We start with a 117-residue nanobody sitting against a putative conserved secreted protein from an unclassified Synechococcus, possibly just one domain of it. Every structure and binding effect here is computed, and none has been measured.

The target: MGSSPALARPWLYLSSFSHGGTGEACLRDARIALADFGFTRDVETSRFDSQEGGHVEALLSNAPVRAKIECDPKLGVTSLAVTGLNNDLTYDKYSDLFDAEW

The starting nanobody: DVQLVESGGGVVQPGGSLRLSCVASGYTDGLQYLGWYRQAPGKEREKVAHIMFVTLTKYADSAKGRFTISRDESKNTVYLQMNSLRPEDTAAYYCRAIYGINRARYWGQGTLVTVSS

Predicted structure:
């Protein structure tokens, strides 16, 4: 009886912060920031029913790392999440996006 | 407002070591991000290392294996231990912090590191 492979352990980093501007500006800037740091695979933008704000998400081009940014201009809050199967890379990308000005 | 004061810069021979310190003040909650950047003459400022969540670190490729960032929360201080220094490490070194729900960004005044014979 052989052993089962260990389940992959996903890593997750999340923050929320105050963020000004319009929902469209936030979504645009989020898309650009994601692309600048290599999140260019399976890019998706979706909007709230109000058409003010929404989500942008994408995968890192060459690794199992996903980022998602929620823009909520009604609350004035933006959220950043990065998850992945490699902690060093997931953390590195999260910290890059957190530090960047967008 | 957050204030950052660096110290520990100086002149050292190649292969030597220096420890930079950055004392942070002017905040009531924990800082989310502390880091070290450097700017050599004629070059753009570049990240050297940062620390988030007290223990999570990231290093530029040029710093890996030679530099260590660490934090002493009880003293509100971040350190950069620099070993095996090279002439290309010559730069002004700046402390950076990100604080608060609005991710306000702060810089120190810089401390000069010169690596030469």
């Amino acid at each position: 009886m052989g052993s089962s492979p260990a389940l992959a352990r996903p890593w997750l980093y999340l923050s929320s912060f105050s963020h000004g501007g319009t929902g469209e500006a936030c979504l645009r800037d989020a898309r650009i920031a994601l692309a600048d740091f290599g999140f260019t695979r399976d890019v998706e933008t979706s909007r709230f029913d109000s058409q003010e704000g929404g989500h942008v998400e994408a995968l890192l081009s060459n690794a199992p790392v996903r980022a998602k940014i929620e823009c909520d201009p009604k609350l004035g809050v933006t959220s950043l999440a990065v998850t992945g199967l490699n902690n060093d890379l997931t953390y590195d990308k999260y910290s890059d996006l957190f530090d960047a000005e967008w | 407002d957050v204030q950052l004061v660096e110290s520990g810069g100086g002149v050292v021979q190649p292969g030597g070591s220096l420890r930079l310190s950055c004392v942070a003040s002017g905040y009531t909650d924990g800082l989310q991000y502390l880091g070290w950047y450097r700017q050599a003459p004629g070059k753009e400022r570049e990240k050297v290392a940062h620390i988030m969540f007290v223990t999570l670190t990231k290093y530029a490729d040029s710093a890996k294996g030679r530099f260590t960032i660490s934090r002493d929360e009880s003293k509100n201080t971040v350190y950069l231990q620099m070993n095996s220094l090279r002439p290309e490490d010559t730069a002004a070194y700046y402390c950076r912090a990100i604080y608060g729900i609005n991710r306000a960004r702060y810089w120190g005044q810089g401390t000069l590191v010169t690596v030469s014979s």

Numbering runs sequentially along each chain, with no antibody scheme. The nanobody covers a target helix running from Tyr91 to Asp99, the loop after it, and a nearby strand. CDR2 takes the helix's near end, around Tyr91 and Asp92, while CDR3 reaches the far end and the strand's Phe17 and Ser18. Between them, the binder's Tyr33, Tyr37, Lys47 and Arg96 converge on the target's Asp99.

Mutations are always in the binder, and each candidate is compared with the template, the best design so far.

## Candidate 1

T57W/K58Y underperforms in silico, so the template stays. In CDR2, Thr57 only grazes the target's Tyr91, but Lys58 hydrogen-bonds to the target's Asp92 backbone and forms a salt bridge with Asp96. The candidate has no reliable pose to inspect. Removing a positive charge beside these aspartates is a plausible cost, though the bulky tryptophan could also matter.

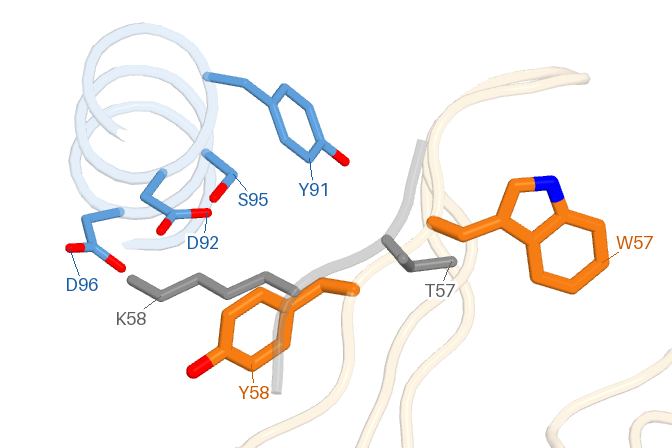
T57W/K58Y near the target's Tyr91, Asp92, Ser95 and Asp96, with old side chains gray, new ones orange and target residues blue. These views use one predicted model apiece and draw its polar contacts as dashes; only those that persist from model to model count as bonds in the text.

## Candidate 2

For L56V/T57I, the predicted effect is negative, and we drop both. Leu56 packs against the target's Tyr91 and hydrogen-bonds to it through the backbone. Both replacements branch at the beta carbon, which might crowd this stretch of CDR2, but the placement is too uncertain to tell.

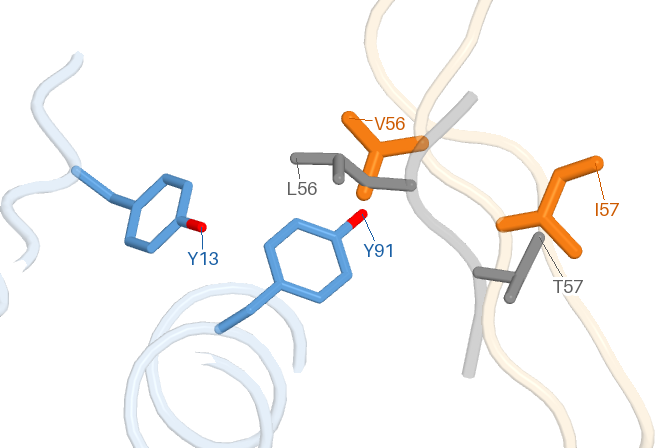
L56V/T57I beside the target's Tyr13 and Tyr91.

## Candidate 3

L56I alone is predicted to be deleterious, and Leu56 stays. Again no dependable pose emerges. Isoleucine matches leucine in size and hydrophobicity, so we can infer that shape matters against the target's Tyr91.

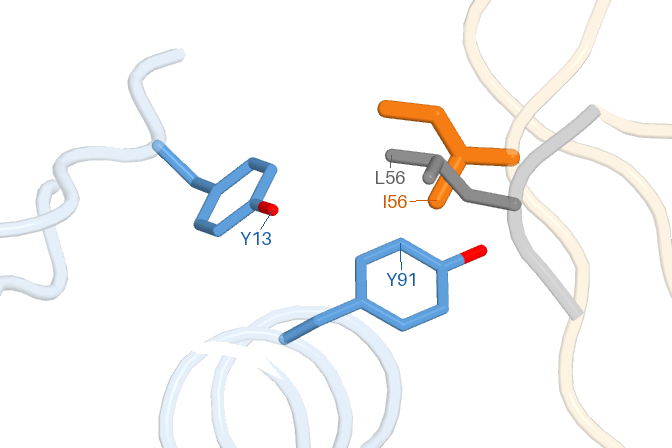
L56I with the target's Tyr13 and Tyr91.

## Candidate 4

With Q32L/R103E/R105W, predicted binding is reduced, and the template stands. Gln32 in CDR1 only brushes the target's Phe98. In CDR3, Arg103 lies against the target's Phe17 and Phe98, and both arginines hydrogen-bond to backbone at the helix's end. The candidate cannot be placed with confidence. Glutamate may be unwelcome near this acidic surface, but we cannot separate the three mutations.

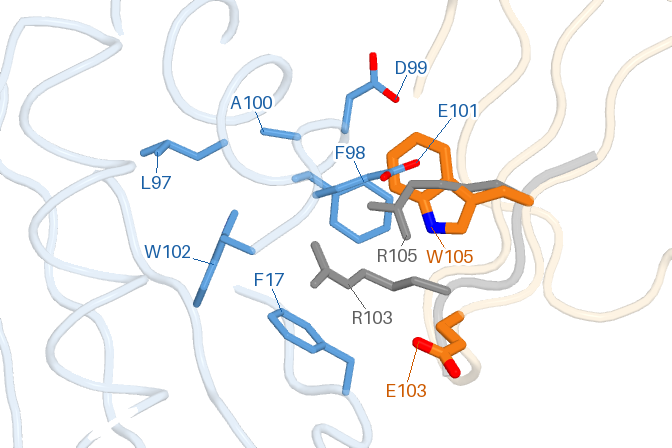
R103E/R105W, laid onto the earlier design's pose, near the target's Phe17 and Leu97 through Trp102.

## Candidate 5

F53Y/R105F outperforms in silico and becomes the template. Phe53 had no steady contact, whereas Tyr53 hydrogen-bonds to the target's Tyr94. Phe105 trades arginine's backbone hydrogen bonds for packing along the target's Asp99, Ala100 and Glu101. Elsewhere, the binder's Arg96 loses its salt bridge and Ile101 its packing on the target's Phe17. The new contacts apparently outweigh those losses, though this pair cannot tell us which matters more.

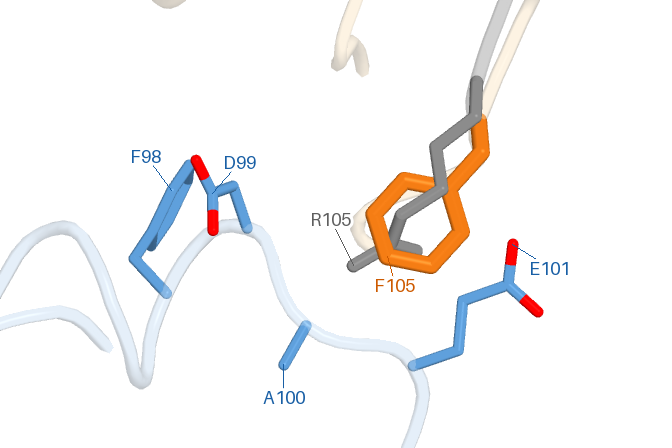
R105F beside the target's Phe98, Asp99, Ala100 and Glu101.

## Candidate 6

The predicted effect of I98L is negative, so we keep isoleucine. In CDR3, Ile98 packs on the target's Phe98 and Asp99, while leucine reaches only Phe98. The binder's Arg103 also slips off that ring. Moving the side chain's branch seems to loosen the fit.

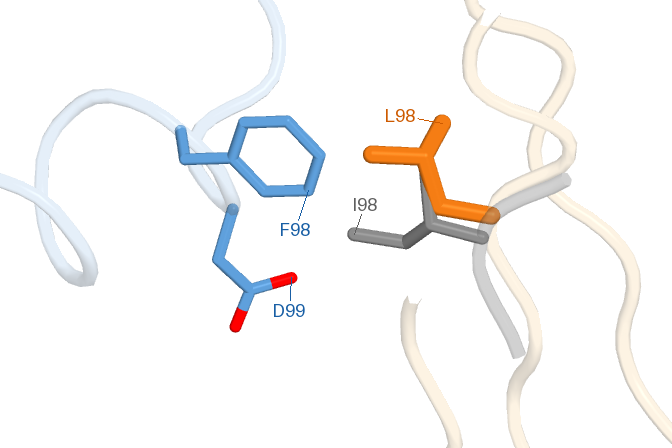
I98L against the target's Phe98 and Asp99.

## Candidate 7

L56F/F105H underperforms in silico and is set aside. Phe56 preserves leucine's contacts with the target's Tyr91. His105 keeps the target's Glu101 but loses Asp99 and Ala100, and the binder's Tyr53 loses its hydrogen bond. The smaller, more polar ring may cover the loop less well, although Phe56 could share the cost.

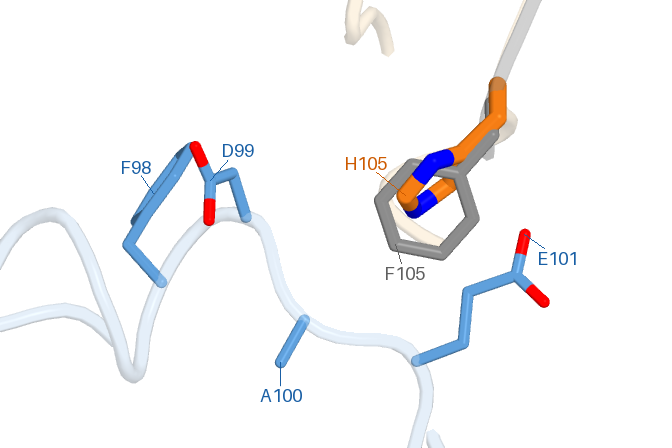
F105H near the target's Phe98 through Glu101.

## Candidate 8

Y33M is predicted to be beneficial, and we carry it forward. This CDR1 position gives up a hydrogen bond to the target's Asp99, keeps its packing on Phe98 and Asp99, and adds Ser95. The binder's Gln32 now packs on Phe98, and its His50 engages Ser95. Flexible methionine probably lets the surface settle more closely onto the helix.

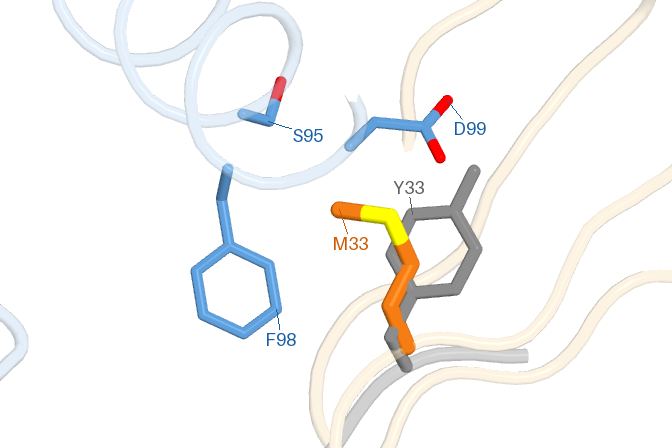
Y33M facing the target's Ser95, Phe98 and Asp99.

## Candidate 9

Predicted binding is improved with K58R/I101V, our new template. Lys58 was by now pairing with the target's Asp92 and Asp96. Arginine keeps those salt bridges and adds hydrogen bonds to Ser95 and the Asp92 backbone, as its broad guanidinium group allows. Meanwhile, the binder's His50 lets go of Ser95, and its Lys47 of Asp96. Val101 holds the target's Ser18 through the backbone just as isoleucine did, so arginine is the likelier contributor, though it is not tested alone.

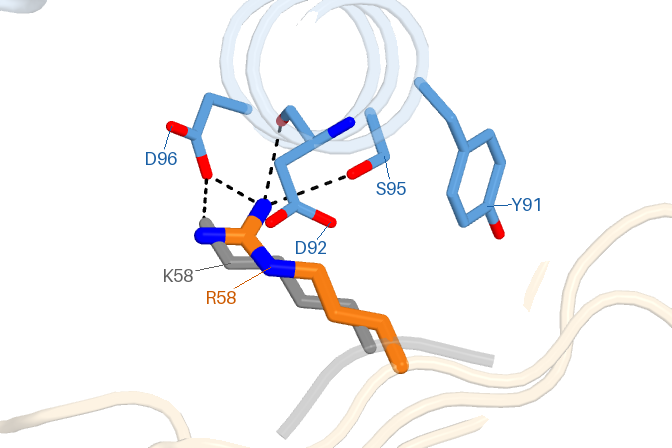
K58R among the target's Tyr91, Asp92, Ser95 and Asp96.

## Candidate 10

A104E is predicted to be neutral, and the template stays. Neither side chain at this CDR3 position makes steady contact with the target, which probably explains why the added charge is tolerated.

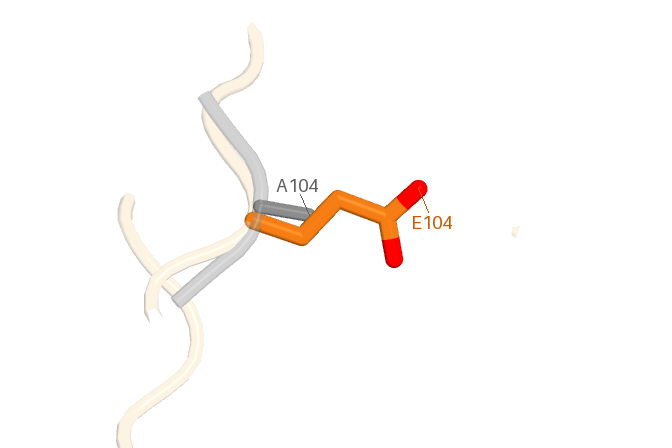
A104E, with no target residue close enough to be drawn.

## Candidate 11

For M52Q/L56M/R96H, the predicted effect is strongly negative, and we keep none of them. Gln52 swaps packing on the target's Tyr94 and Phe98 for a hydrogen bond to Tyr91. Met56 touches the target's Tyr13 and Tyr91 but loses the backbone hydrogen bond. The binder's Arg96, which in this template bridges the target's Asp99 and Glu101, gives way to a histidine with no steady contact. Losing hydrophobic cover and charge pairing together could explain so large a drop.

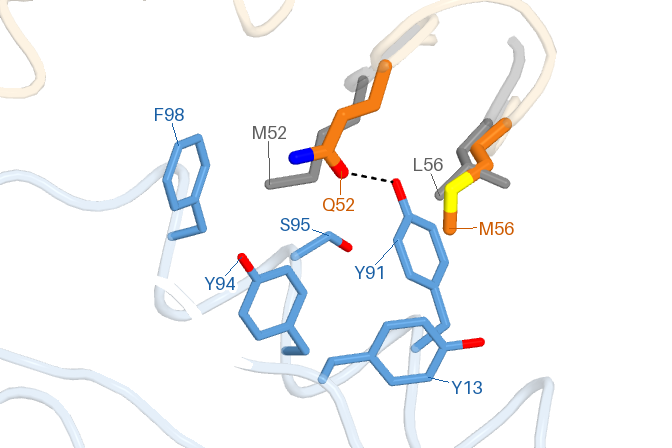
M52Q/L56M with the target's Tyr13, Tyr91, Tyr94, Ser95 and Phe98.

## Candidate 12

Y53N/N102I leaves predicted binding essentially unchanged and is not adopted. Asn53 loses the hydrogen bond to the target's Tyr94, and Ile102 only skims the target's Ser18, where Asn102 had a backbone hydrogen bond. Neither bond appears essential.

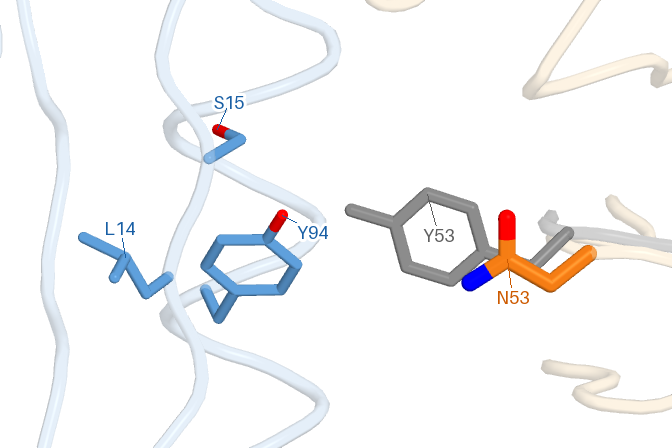
Y53N near the target's Leu14, Ser15 and Tyr94.

## Candidate 13

With N102F/F105Y, predicted binding is reduced, so the template holds. Phe102 loses the bond to the target's Ser18, but so did isoleucine without evident cost. Tyr105 stays on the target's Glu101 and replaces packing on Ala100 with a hydrogen bond to its backbone. That may be a poor exchange, or the ring at 102 may be too bulky.

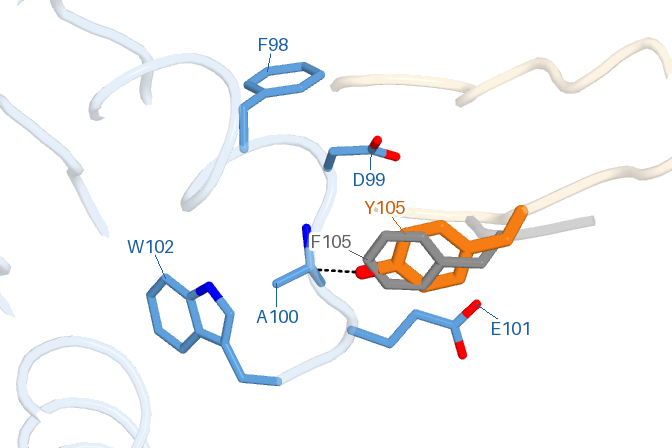
F105Y beside the target's Phe98 through Trp102.

## Candidate 14

R96S/I98V/V101I is predicted to be strongly deleterious and is discarded. No trustworthy pose remains. Serine cannot reproduce arginine's salt bridges to the target's Asp99 and Glu101, and valine offers less surface to the target's Phe98. Ile101 was present in earlier templates, so suspicion falls mainly on the other two.

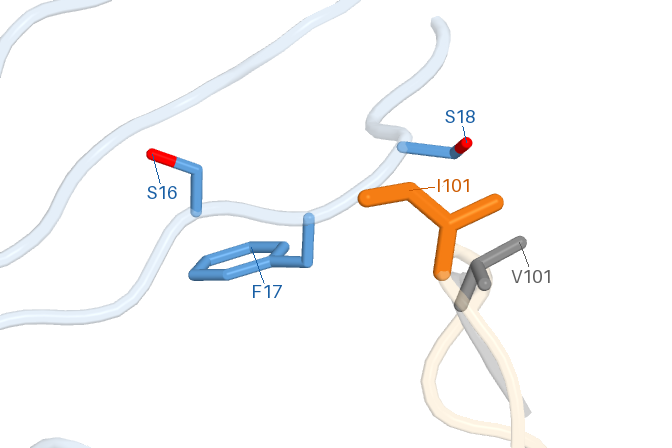
V101I alongside the target's Ser16, Phe17 and Ser18.

## Candidate 15

Y53F makes no appreciable difference in silico, and tyrosine stays. Packing on the target's Tyr94 and Phe98 replaces the hydrogen bond to Tyr94. Since this reverses half of candidate 5, it suggests that R105F supplied that gain, although the surrounding template has since changed.

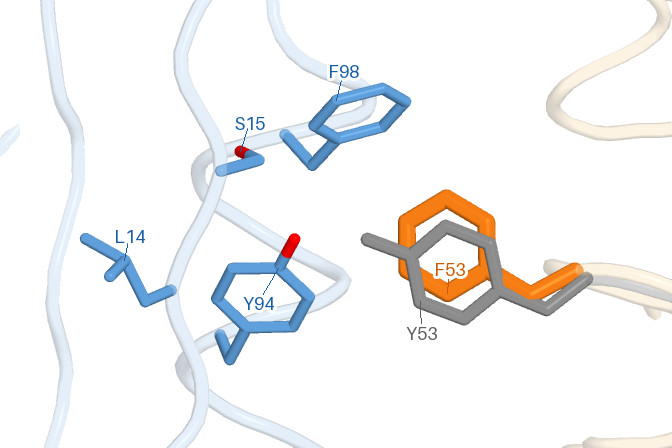
Y53F near the target's Leu14, Ser15, Tyr94 and Phe98.

## Candidate 16

M52Y/R58N underperforms badly in silico, leaving the template in place. Tyr52 still packs on the target's Tyr94 and Phe98, and adds a hydrogen bond to Tyr94. Asn58 touches the target's Tyr91 and hydrogen-bonds to Asp92, but cannot form arginine's salt bridges. The binder's Arg96 also loses its bridge to Asp99. Lost charge pairing is a likely cause, perhaps compounded by crowding at 52.

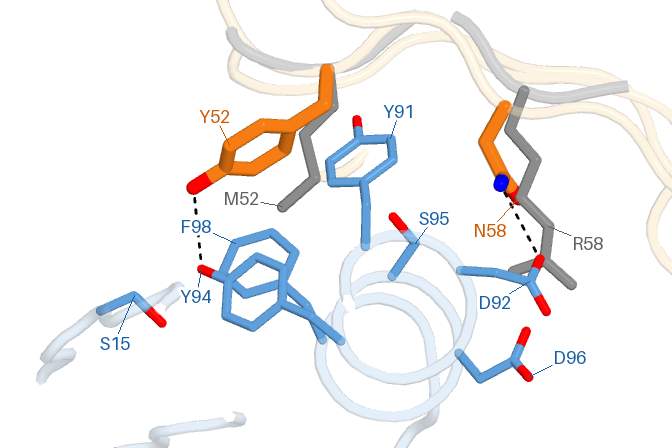
M52Y/R58N with the target's Tyr91, Asp92, Tyr94, Ser95, Asp96 and Phe98.

## Candidate 17

Y53W is predicted to be neutral, so we retain the template. Tryptophan drops the hydrogen bond to the target's Tyr94 and finds no steady contact of its own. Position 53 seems to accept small and large side chains alike.

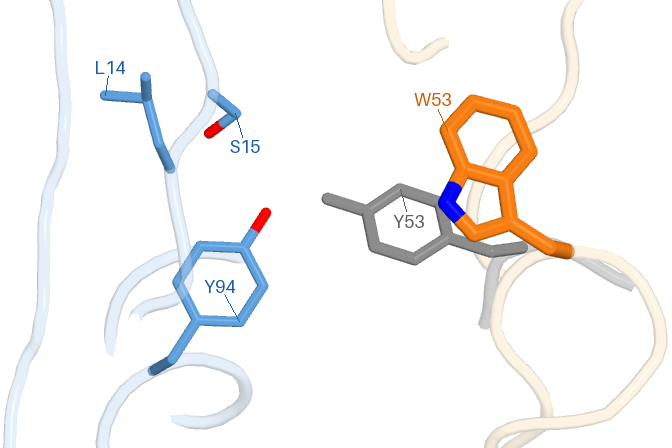
Y53W near the target's Leu14, Ser15 and Tyr94.

## Candidate 18

With G30D/Q32T/Y99N, predicted binding is greatly improved, and this becomes the template. Thr32 packs on the target's Phe98 as glutamine did, and binder positions 30 and 99 make no steady contact before or after. The binder's Met52 gains packing on the target's Tyr91, while Arg103 loses it on Phe98. These shifts do not explain so large a gain. CDR1 and CDR3 may be better shaped, but that is conjecture.

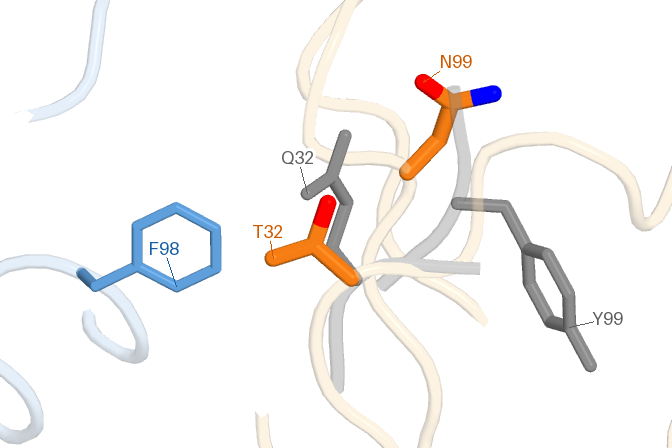
Q32T/Y99N with the target's Phe98.

## What the target wants

The best design overall is candidate 18, carrying G30D/Q32T/Y33M/F53Y/K58R/Y99N/I101V/R105F. It far outperforms the starting nanobody in silico, and its interface is modelled with confidence.

Its sequence: DVQLVESGGGVVQPGGSLRLSCVASGYTDDLTMLGWYRQAPGKEREKVAHIMYVTLTRYADSAKGRFTISRDESKNTVYLQMNSLRPEDTAAYYCRAINGVNRAFYWGQGTLVTVSS

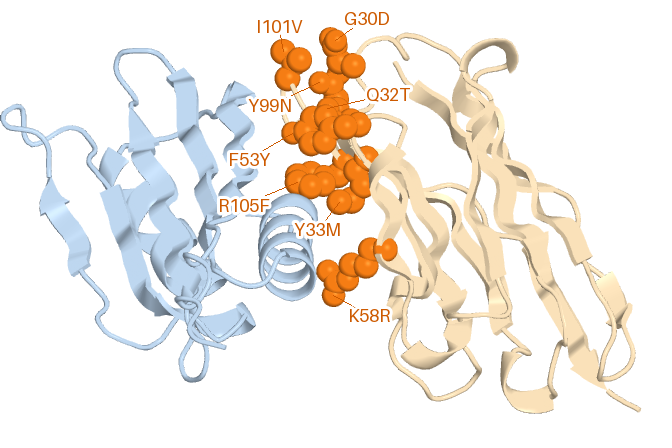
The whole final complex, with the target pale blue, the binder pale orange and side chains that differ from the start as orange spheres.

The predictions favor positive charge at both ends of the target's helix: the binder's Arg58 against Asp92 and Asp96, and its Arg96 against Asp99 and Glu101. Every candidate that removes either charge underperforms, though always alongside other mutations. The binder's Tyr37, Lys47 and His50 add polar contacts whose importance goes untested.

Between those charges, the predictions favor well-fitted hydrophobic side chains: Leu56 on the target's Tyr91, Met52 across Tyr91, Tyr94 and Phe98, and Met33 and Ile98 around Phe98. Beyond the helix, they favor Phe105 on the target's Ala100 and Glu101, in a design where Arg103 bonds to the target's backbone and Val101 pairs with Ser18. Asp30, Thr32 and Asn99 are favored as a set, while binder positions 53 and 104 look permissive.

What the predictions advise against is removing the interface's positive charges, making the ring at 105 more polar, or treating leucine and isoleucine as interchangeable at 56 and 98. An extra hydrogen bond does not reliably pay for lost packing or a lost salt bridge.